Side-chain changes in a minibinder against CheD

The starting design is a 74-residue minibinder that lays two helices across a loop-rich face of CheD, a probable bacterial chemoreceptor glutamine deamidase. Nothing here is measured in a lab: structures and outcomes alike are computed.

Target: MPNRPSIAEVYLNPGDYHFGGPYTRVRTLLGSCVSIVLWHPHAHLGGICHFMLPTRGRPAKQRDGRYADEVMSLLCEAIAQSGTKLAEYQARIFGGGHMFPGLAKARRNHIGQQNIDAARRLLAEKKIGCHGEHVGGFGHRNLIFDIWNGQIALKQTQPLAVQEPPAGKRPQ

Starting design: MSPEIRRVIRMARRLAREFLRDNPDLSDADLREIAGVEFNPPAGIHEEHGVPGWVFDITVIDRELHVHPRRRPR

Predicted starting complex, target first:
Amino acid sequence: MPNRPSIAEVYLNPGDYHFGGPYTRVRTLLGSCVSIVLWHPHAHLGGICHFMLPTRGRPAKQRDGRYADEVMSLLCEAIAQSGTKLAEYQARIFGGGHMFPGLAKARRNHIGQQNIDAARRLLAEKKIGCHGEHVGGFGHRNLIFDIWNGQIALKQTQPLAVQEPPAGKRPQ
Amino acid sequence: MSPEIRRVIRMARRLAREFLRDNPDLSDADLREIAGVEFNPPAGIHEEHGVPGWVFDITVIDRELHVHPRRRPR
Repeated sequence: MPNRPSIAEVYLNPGDYHFGGPYTRVRTLLGSCVSIVLWHPHAHLGGICHFMLPTRGRPAKQRDGRYADEVMSLLCEAIAQSGTKLAEYQARIFGGGHMFPGLAKARRNHIGQQNIDAARRLLAEKKIGCHGEHVGGFGHRNLIFDIWNGQIALKQTQPLAVQEPPAGKRPQ
Repeated sequence: MSPEIRRVIRMARRLAREFLRDNPDLSDADLREIAGVEFNPPAGIHEEHGVPGWVFDITVIDRELHVHPRRRPR
């Protein structure tokens, strides 16, 4: 690894996104949420999001990074402002895991799978090549994206045991 | 109950209301899945998302998120 003067550290909370140059390391924690990572192999520019739901189902007055369709629009705008083209980016998808074993798909699909499907659809609509996925399964994904070389470090961990309240108890 | 715990409970309920308003088709299970990551991160990794030493038991009843704080077991 060449000696670098300094690296900015960026942590993405749910709904945050980032686009920028090479001297940045981005970290995020994913459960049922999904990150789309966009990396330009020649300009060494990178974009990443942490969306929670595919869409809010209504027109947005201000775009909100908690929704996949809206955050993709924000990232595409940032890419256009950089003077690079969407087709020049390599995309990868991470997340969409199950946090609570045994919760059935009440509406056929778990929300994590819905987010994965939204990411795939948005990349296809924008004609951005998908170069890999690490999606589904159980537990958290700790993701580190190093923009300077496009590398992803990923560690998947089991969720903490979460106790269910006893059946029939009224909440506070 | 500490002000930090009270704040987390209020934030979780507000999040649920916003998501249900914008996405009325969310199942109770989906809502619980979304909220669970935000308030119960793995210990020692991203504790700024929760309250150190605390776990939040999350249930959904009649499309409302109910959050019950308890001490993290050792």

On binder helix 1, Phe19 rests against target Met52, Leu53, Arg66 and Tyr67, while Glu18 and Asp22 pair with target Arg66 and Arg58. On helix 2, Asp30 and Glu33 hydrogen-bond to the target backbone, and Ile34 meets target Leu53 and Ile111. Each design is made from the best so far, called the parent, and every change is in the binder.

1. With Asp30 to Asn, the predicted grip on CheD neither tightens nor loosens. Asn gives up a salt bridge to target Arg107, keeps the hydrogen bond to the Ile111 backbone and adds one to that of Asn109. The trade seems even, and the parent stays.

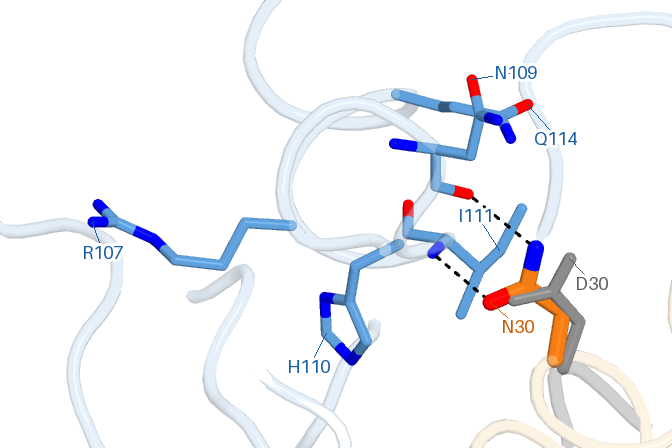
Asp30 to Asn, with the old side chain gray, the new one orange, and target residues including Arg107, Asn109 and Ile111 blue. The close-ups each come from a single predicted structure, whose polar contacts are dashed; the text counts only contacts that most of the models share.

2. The binder bearing Asp30 to Asn and His68 to Arg is predicted to outperform the parent. Asn30 behaves as in design 1, which points to Arg68, alone or in combination. Neither side chain at this strand 2 position holds a target contact, so any effect looks indirect; binder Asp22 does gain a backbone hydrogen bond with target Gly57. Both changes carry forward.

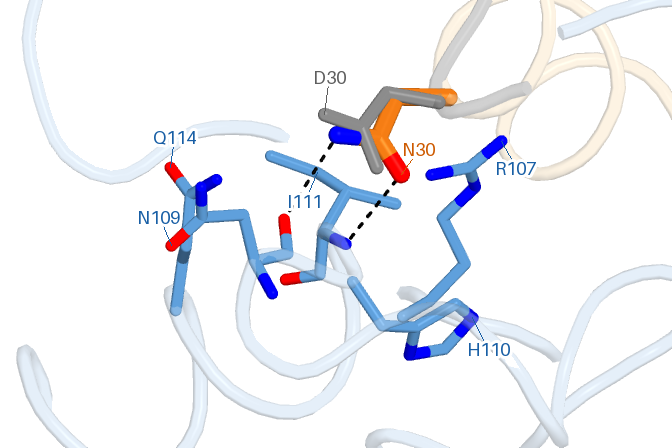
Asp30 to Asn beside target Asn109, His110 and Ile111.

3. What Asp28 to Ser plus Glu33 to Lys produces is much weaker predicted binding. No reliable complex emerges. In the parent's helix 2, Asp28 has no lasting partner, while Glu33 hydrogen-bonds to target His110 and the backbone of Met99 and Phe100. A positive charge may suit that site badly, though the two changes are not separated.

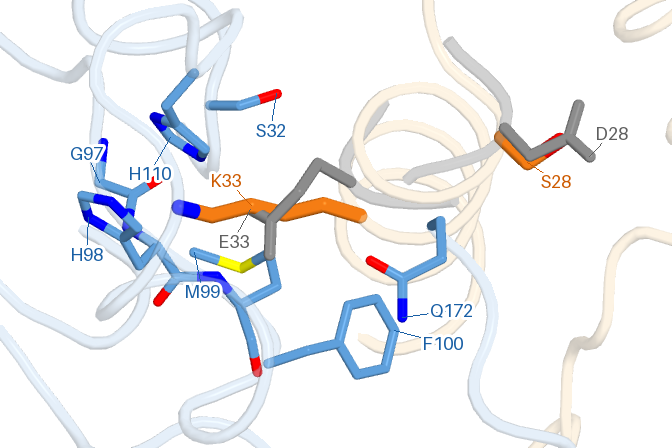
Glu33 to Lys and Asp28 to Ser, laid onto the parent's pose, with target Met99, Phe100 and His110.

4. With Glu48 to Tyr applied, binding is expected to be maintained. This loop residue swaps a hydrogen bond to target Asn13 for packing against target Tyr11, apparently of similar worth. Glu48 stays.

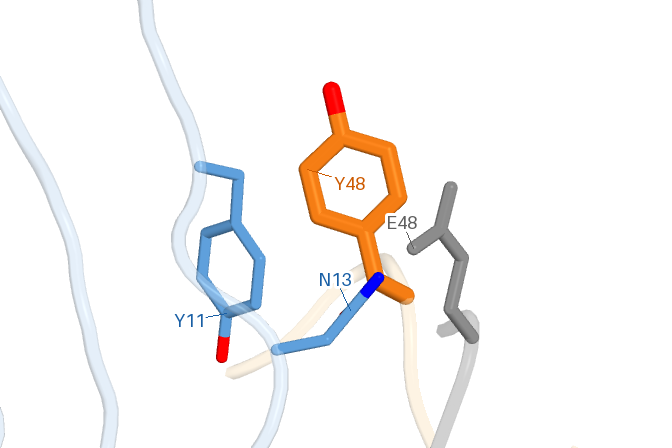
Glu48 to Tyr with target Tyr11 and Asn13.

5. The binder with Ala29 to Gln falls far below the parent in predicted binding. Ala29, on helix 2, only grazes target Leu103, and the variant cannot be placed with confidence. There may be no room for a longer polar side chain, but so light a contact does not establish that.

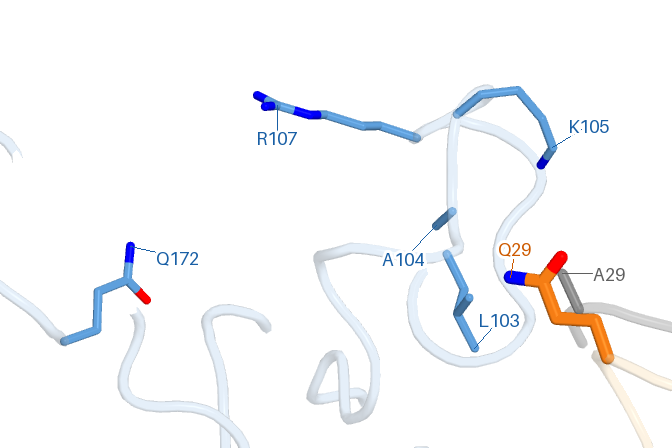
Ala29 to Gln near target Leu103, Ala104 and Lys105.

6. Relative to the parent, Asn30 to Arg makes a far poorer predicted binder. Asn fits against target His110 and Ile111 and bonds to the backbone there, whereas Arg leaves the docking uncertain. Since Asp and Asn both serve, Arg is probably too long, or is repelled by target Arg107.

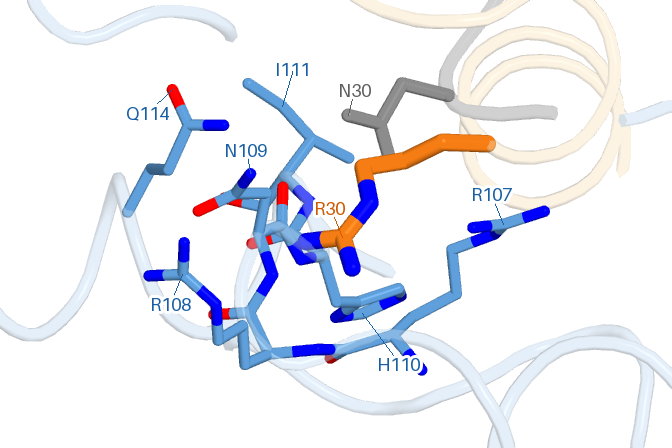
Asn30 to Arg, laid onto the parent's pose, with target Arg107, His110 and Ile111.

7. The modelled grip of the Asp57 to Thr variant loosens. Asp57, on strand 1, merely brushes target Val162, and Thr makes no regular contact. Yet the binder shifts, gaining some contacts while its Glu18 loses the salt bridge to target Arg66 and its Phe19 leaves target Tyr67. The local contacts don't explain the shift. Asp57 stays.

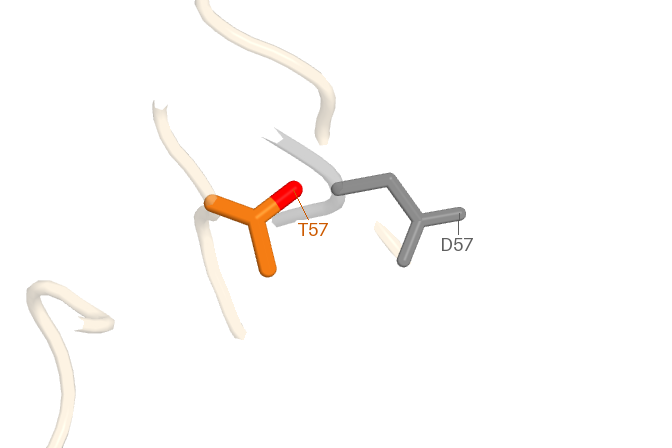
Asp57 to Thr, with the parent laid onto the new pose and no target residue close enough to draw.

8. The design bearing Phe19 to Leu and Glu47 to Thr outperforms the parent in the prediction. On helix 1, Leu only skims target Leu53 and Tyr67, where Phe packed, and binder Asn23 gains a hydrogen bond to that tyrosine. In the loop, Thr47 lightly touches target Tyr11 and Leu29, whereas Glu had no steady partner. A smaller residue 19 may let the helix settle, but either change could be responsible. Both are kept.

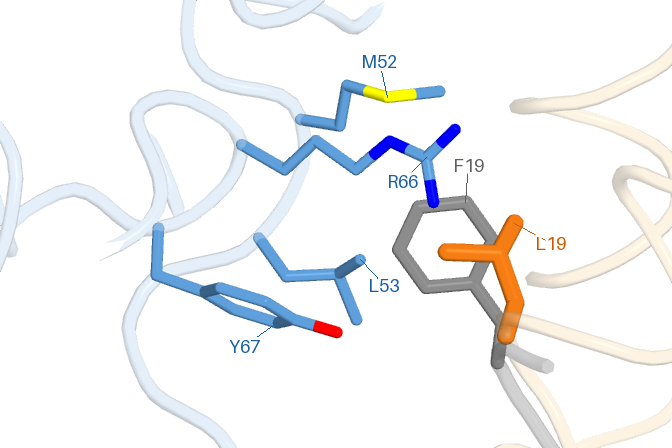
Phe19 to Leu among target Met52, Leu53, Arg66 and Tyr67.

9. Arg63 to Gly produces essentially unaltered computed binding. Neither residue engages CheD from this loop, which probably explains why so much side chain can go. The parent stands.

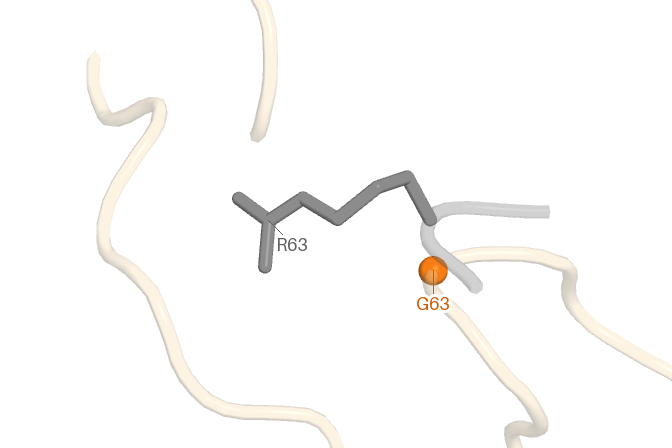
Arg63 to Gly, with no target residue in drawing range.

10. With Glu38 to Ile applied, predicted binding is greatly enhanced. Glu, on helix 2, lies against target Pro14; Ile keeps that contact and also reaches target Met52. Both partners are nonpolar, so a branched hydrocarbon plausibly fills the space without the cost of burying a charge. This becomes the parent.

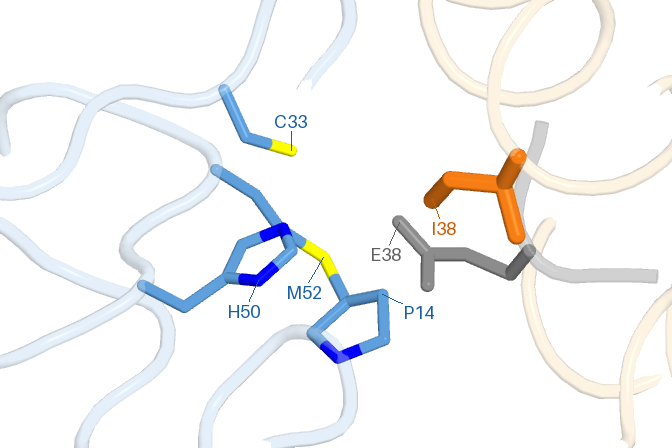
Glu38 to Ile with target Pro14, Cys33, His50 and Met52.

11. The binder with Ile61 to Gln is predicted to match the parent. This strand 1 position has no persistent target contact before or after, and binder Asn30 loses its packing against target His110 at no evident cost. The change is not kept.

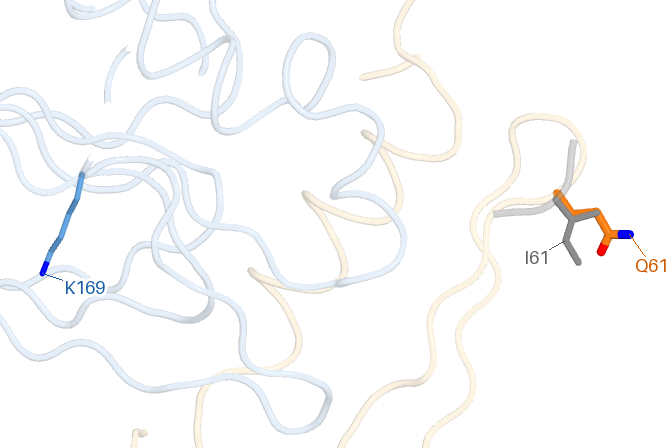
Ile61 to Gln with target Lys169.

12. Relative to the parent, Ile61 to Glu gives an equivalent predicted binder. The acid finds no stable partner on CheD either, so the position seems indifferent to nonpolar, polar or acidic side chains. Ile61 remains.

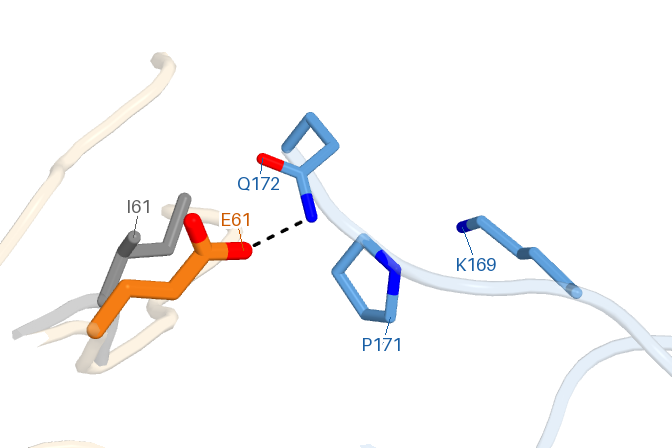
Ile61 to Glu with target Lys169, Pro171 and Gln172.

13. The computed grip of the Val37 to Gly variant tightens. This helix 2 residue loses its packing against target Gly31, Met99 and His140 but keeps its backbone hydrogen bond to His140, and binder Leu26 gains contact with target Leu53. Glycine usually costs helix stability, so perhaps losing the bulk lets the binder seat better. Gly37 carries forward.

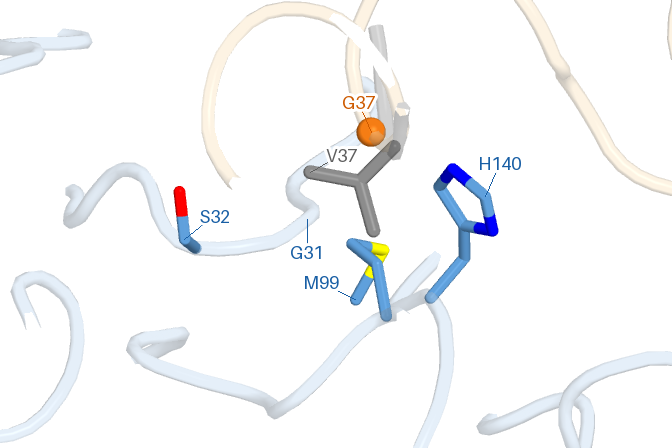
Val37 to Gly with target Gly31, Ser32, Met99 and His140.

14. The binder bearing Glu33 to Asp is expected to perform like the parent. The shorter acid loses target His98 and Phe100, still hydrogen-bonds to His110 and the Met99 backbone, and adds a bond to target Ser32. That seems to compensate, and Glu33 stays.

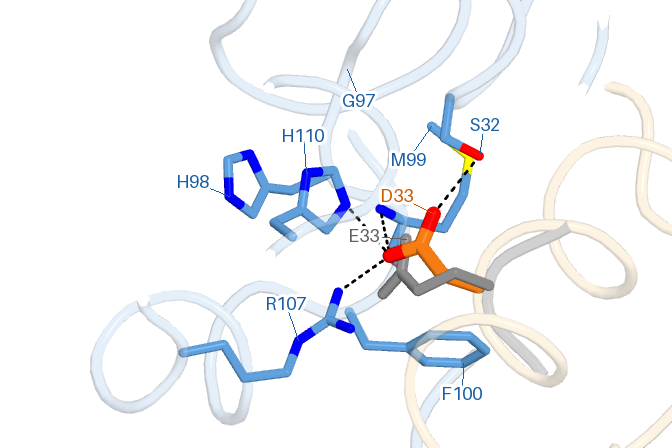
Glu33 to Asp with target Ser32, Met99 and His110.

15. What Asn23 to Asp produces is about the same predicted binding. This loop residue gives up packing against target Arg56 and its hydrogen bond to target Tyr67, and just grazes Thr55. Binder Asp22 takes over the bond to the tyrosine, which may cover the loss. Asn23 is retained.

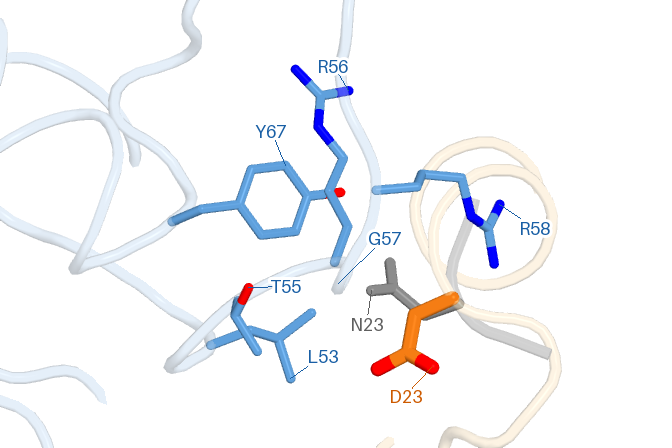
Asn23 to Asp with target Thr55, Arg56 and Tyr67.

16. With Glu33 to Met applied, modelled binding is maintained. Glu's hydrogen bonds disappear, but Met nestles against target His98, Met99, Phe100 and Ile111. Packing can apparently stand in for polar bonds, so a negative charge is not required here. The parent is unchanged.

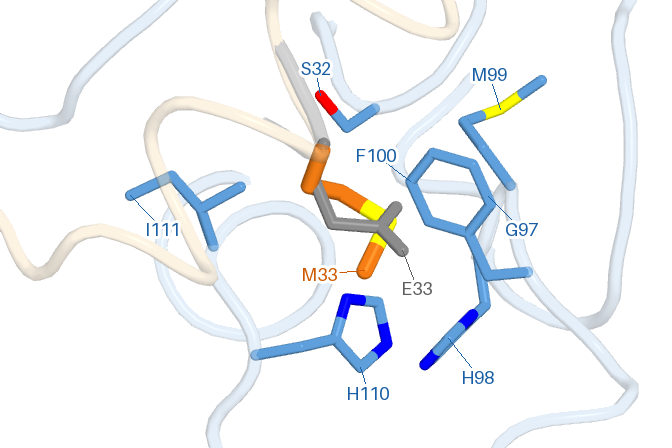
Glu33 to Met with target His98, Met99, Phe100 and Ile111.

17. The binder with Glu18 to Trp and Arg21 to Glu matches the parent in predicted binding. On helix 1, Trp replaces the salt bridge to target Arg66 with packing against Arg66 and Met52, while binder Leu15 and Ile38 lose touch with that methionine. Position 21 only brushes target Arg58 either way. Gains and losses may cancel, and neither change is kept.

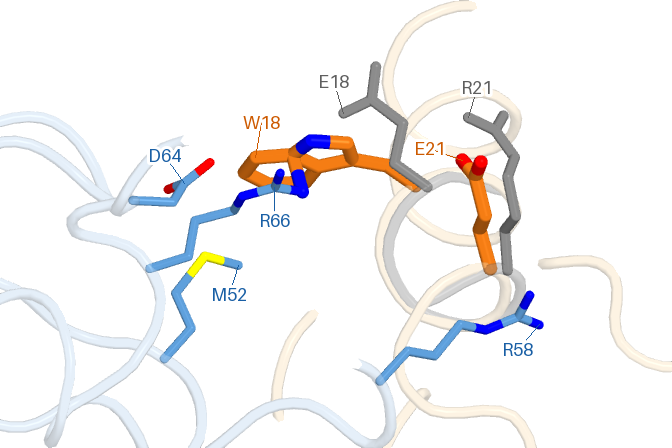
Glu18 to Trp and Arg21 to Glu with target Met52, Arg58 and Arg66.

The best overall is design 13, predicted to bind far better than the start, with a confidently modelled interface. It carries Phe19 to Leu, Asp30 to Asn, Val37 to Gly, Glu38 to Ile, Glu47 to Thr and His68 to Arg.

Final design: MSPEIRRVIRMARRLARELLRDNPDLSDANLREIAGGIFNPPAGIHTEHGVPGWVFDITVIDRELHVRPRRRPR

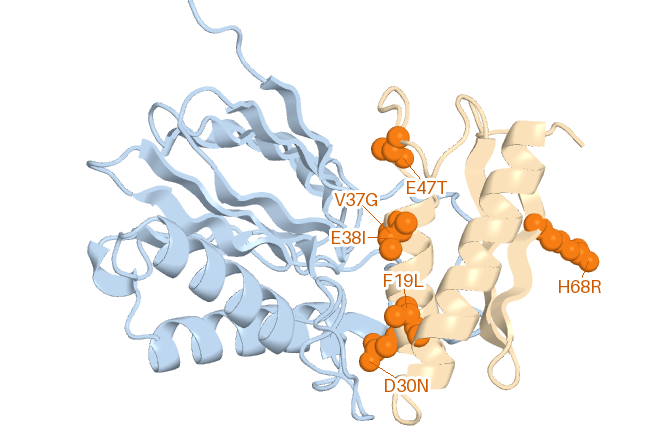
The final complex, with the target pale blue, the binder pale orange and side chains that differ from the start as orange spheres.

So what does CheD want? The predictions favor an aliphatic center, with binder Leu15, Leu19, Leu26, Ile34 and Ile38 covering target Pro14, Met52, Leu53 and Ile111. Ile in place of an acid at 38 is the clearest gain, and Gly is preferred to Val at 37.

Around that center, they favor a short Asn or Asp at binder position 30 to bond with the target backbone, and Glu, Asp or Met at 33 against the target's Met99 loop. Binder Glu18 and Asp22 meet target arginines and Asn23 bonds to target Tyr67, though 18 and 23 accept substitutes. The binder loop from Pro42 to His49 covers target Asn13, Pro14 and Leu29, and positions 48, 61 and 63 tolerate the changes tried.

In the binder, the predictions argue against Gln at 29, Arg at 30, Lys at 33 together with Ser at 28, and Thr at 57. Positions 29, 57 and 68 also suggest caution in treating a residue as free to change just because it makes little contact.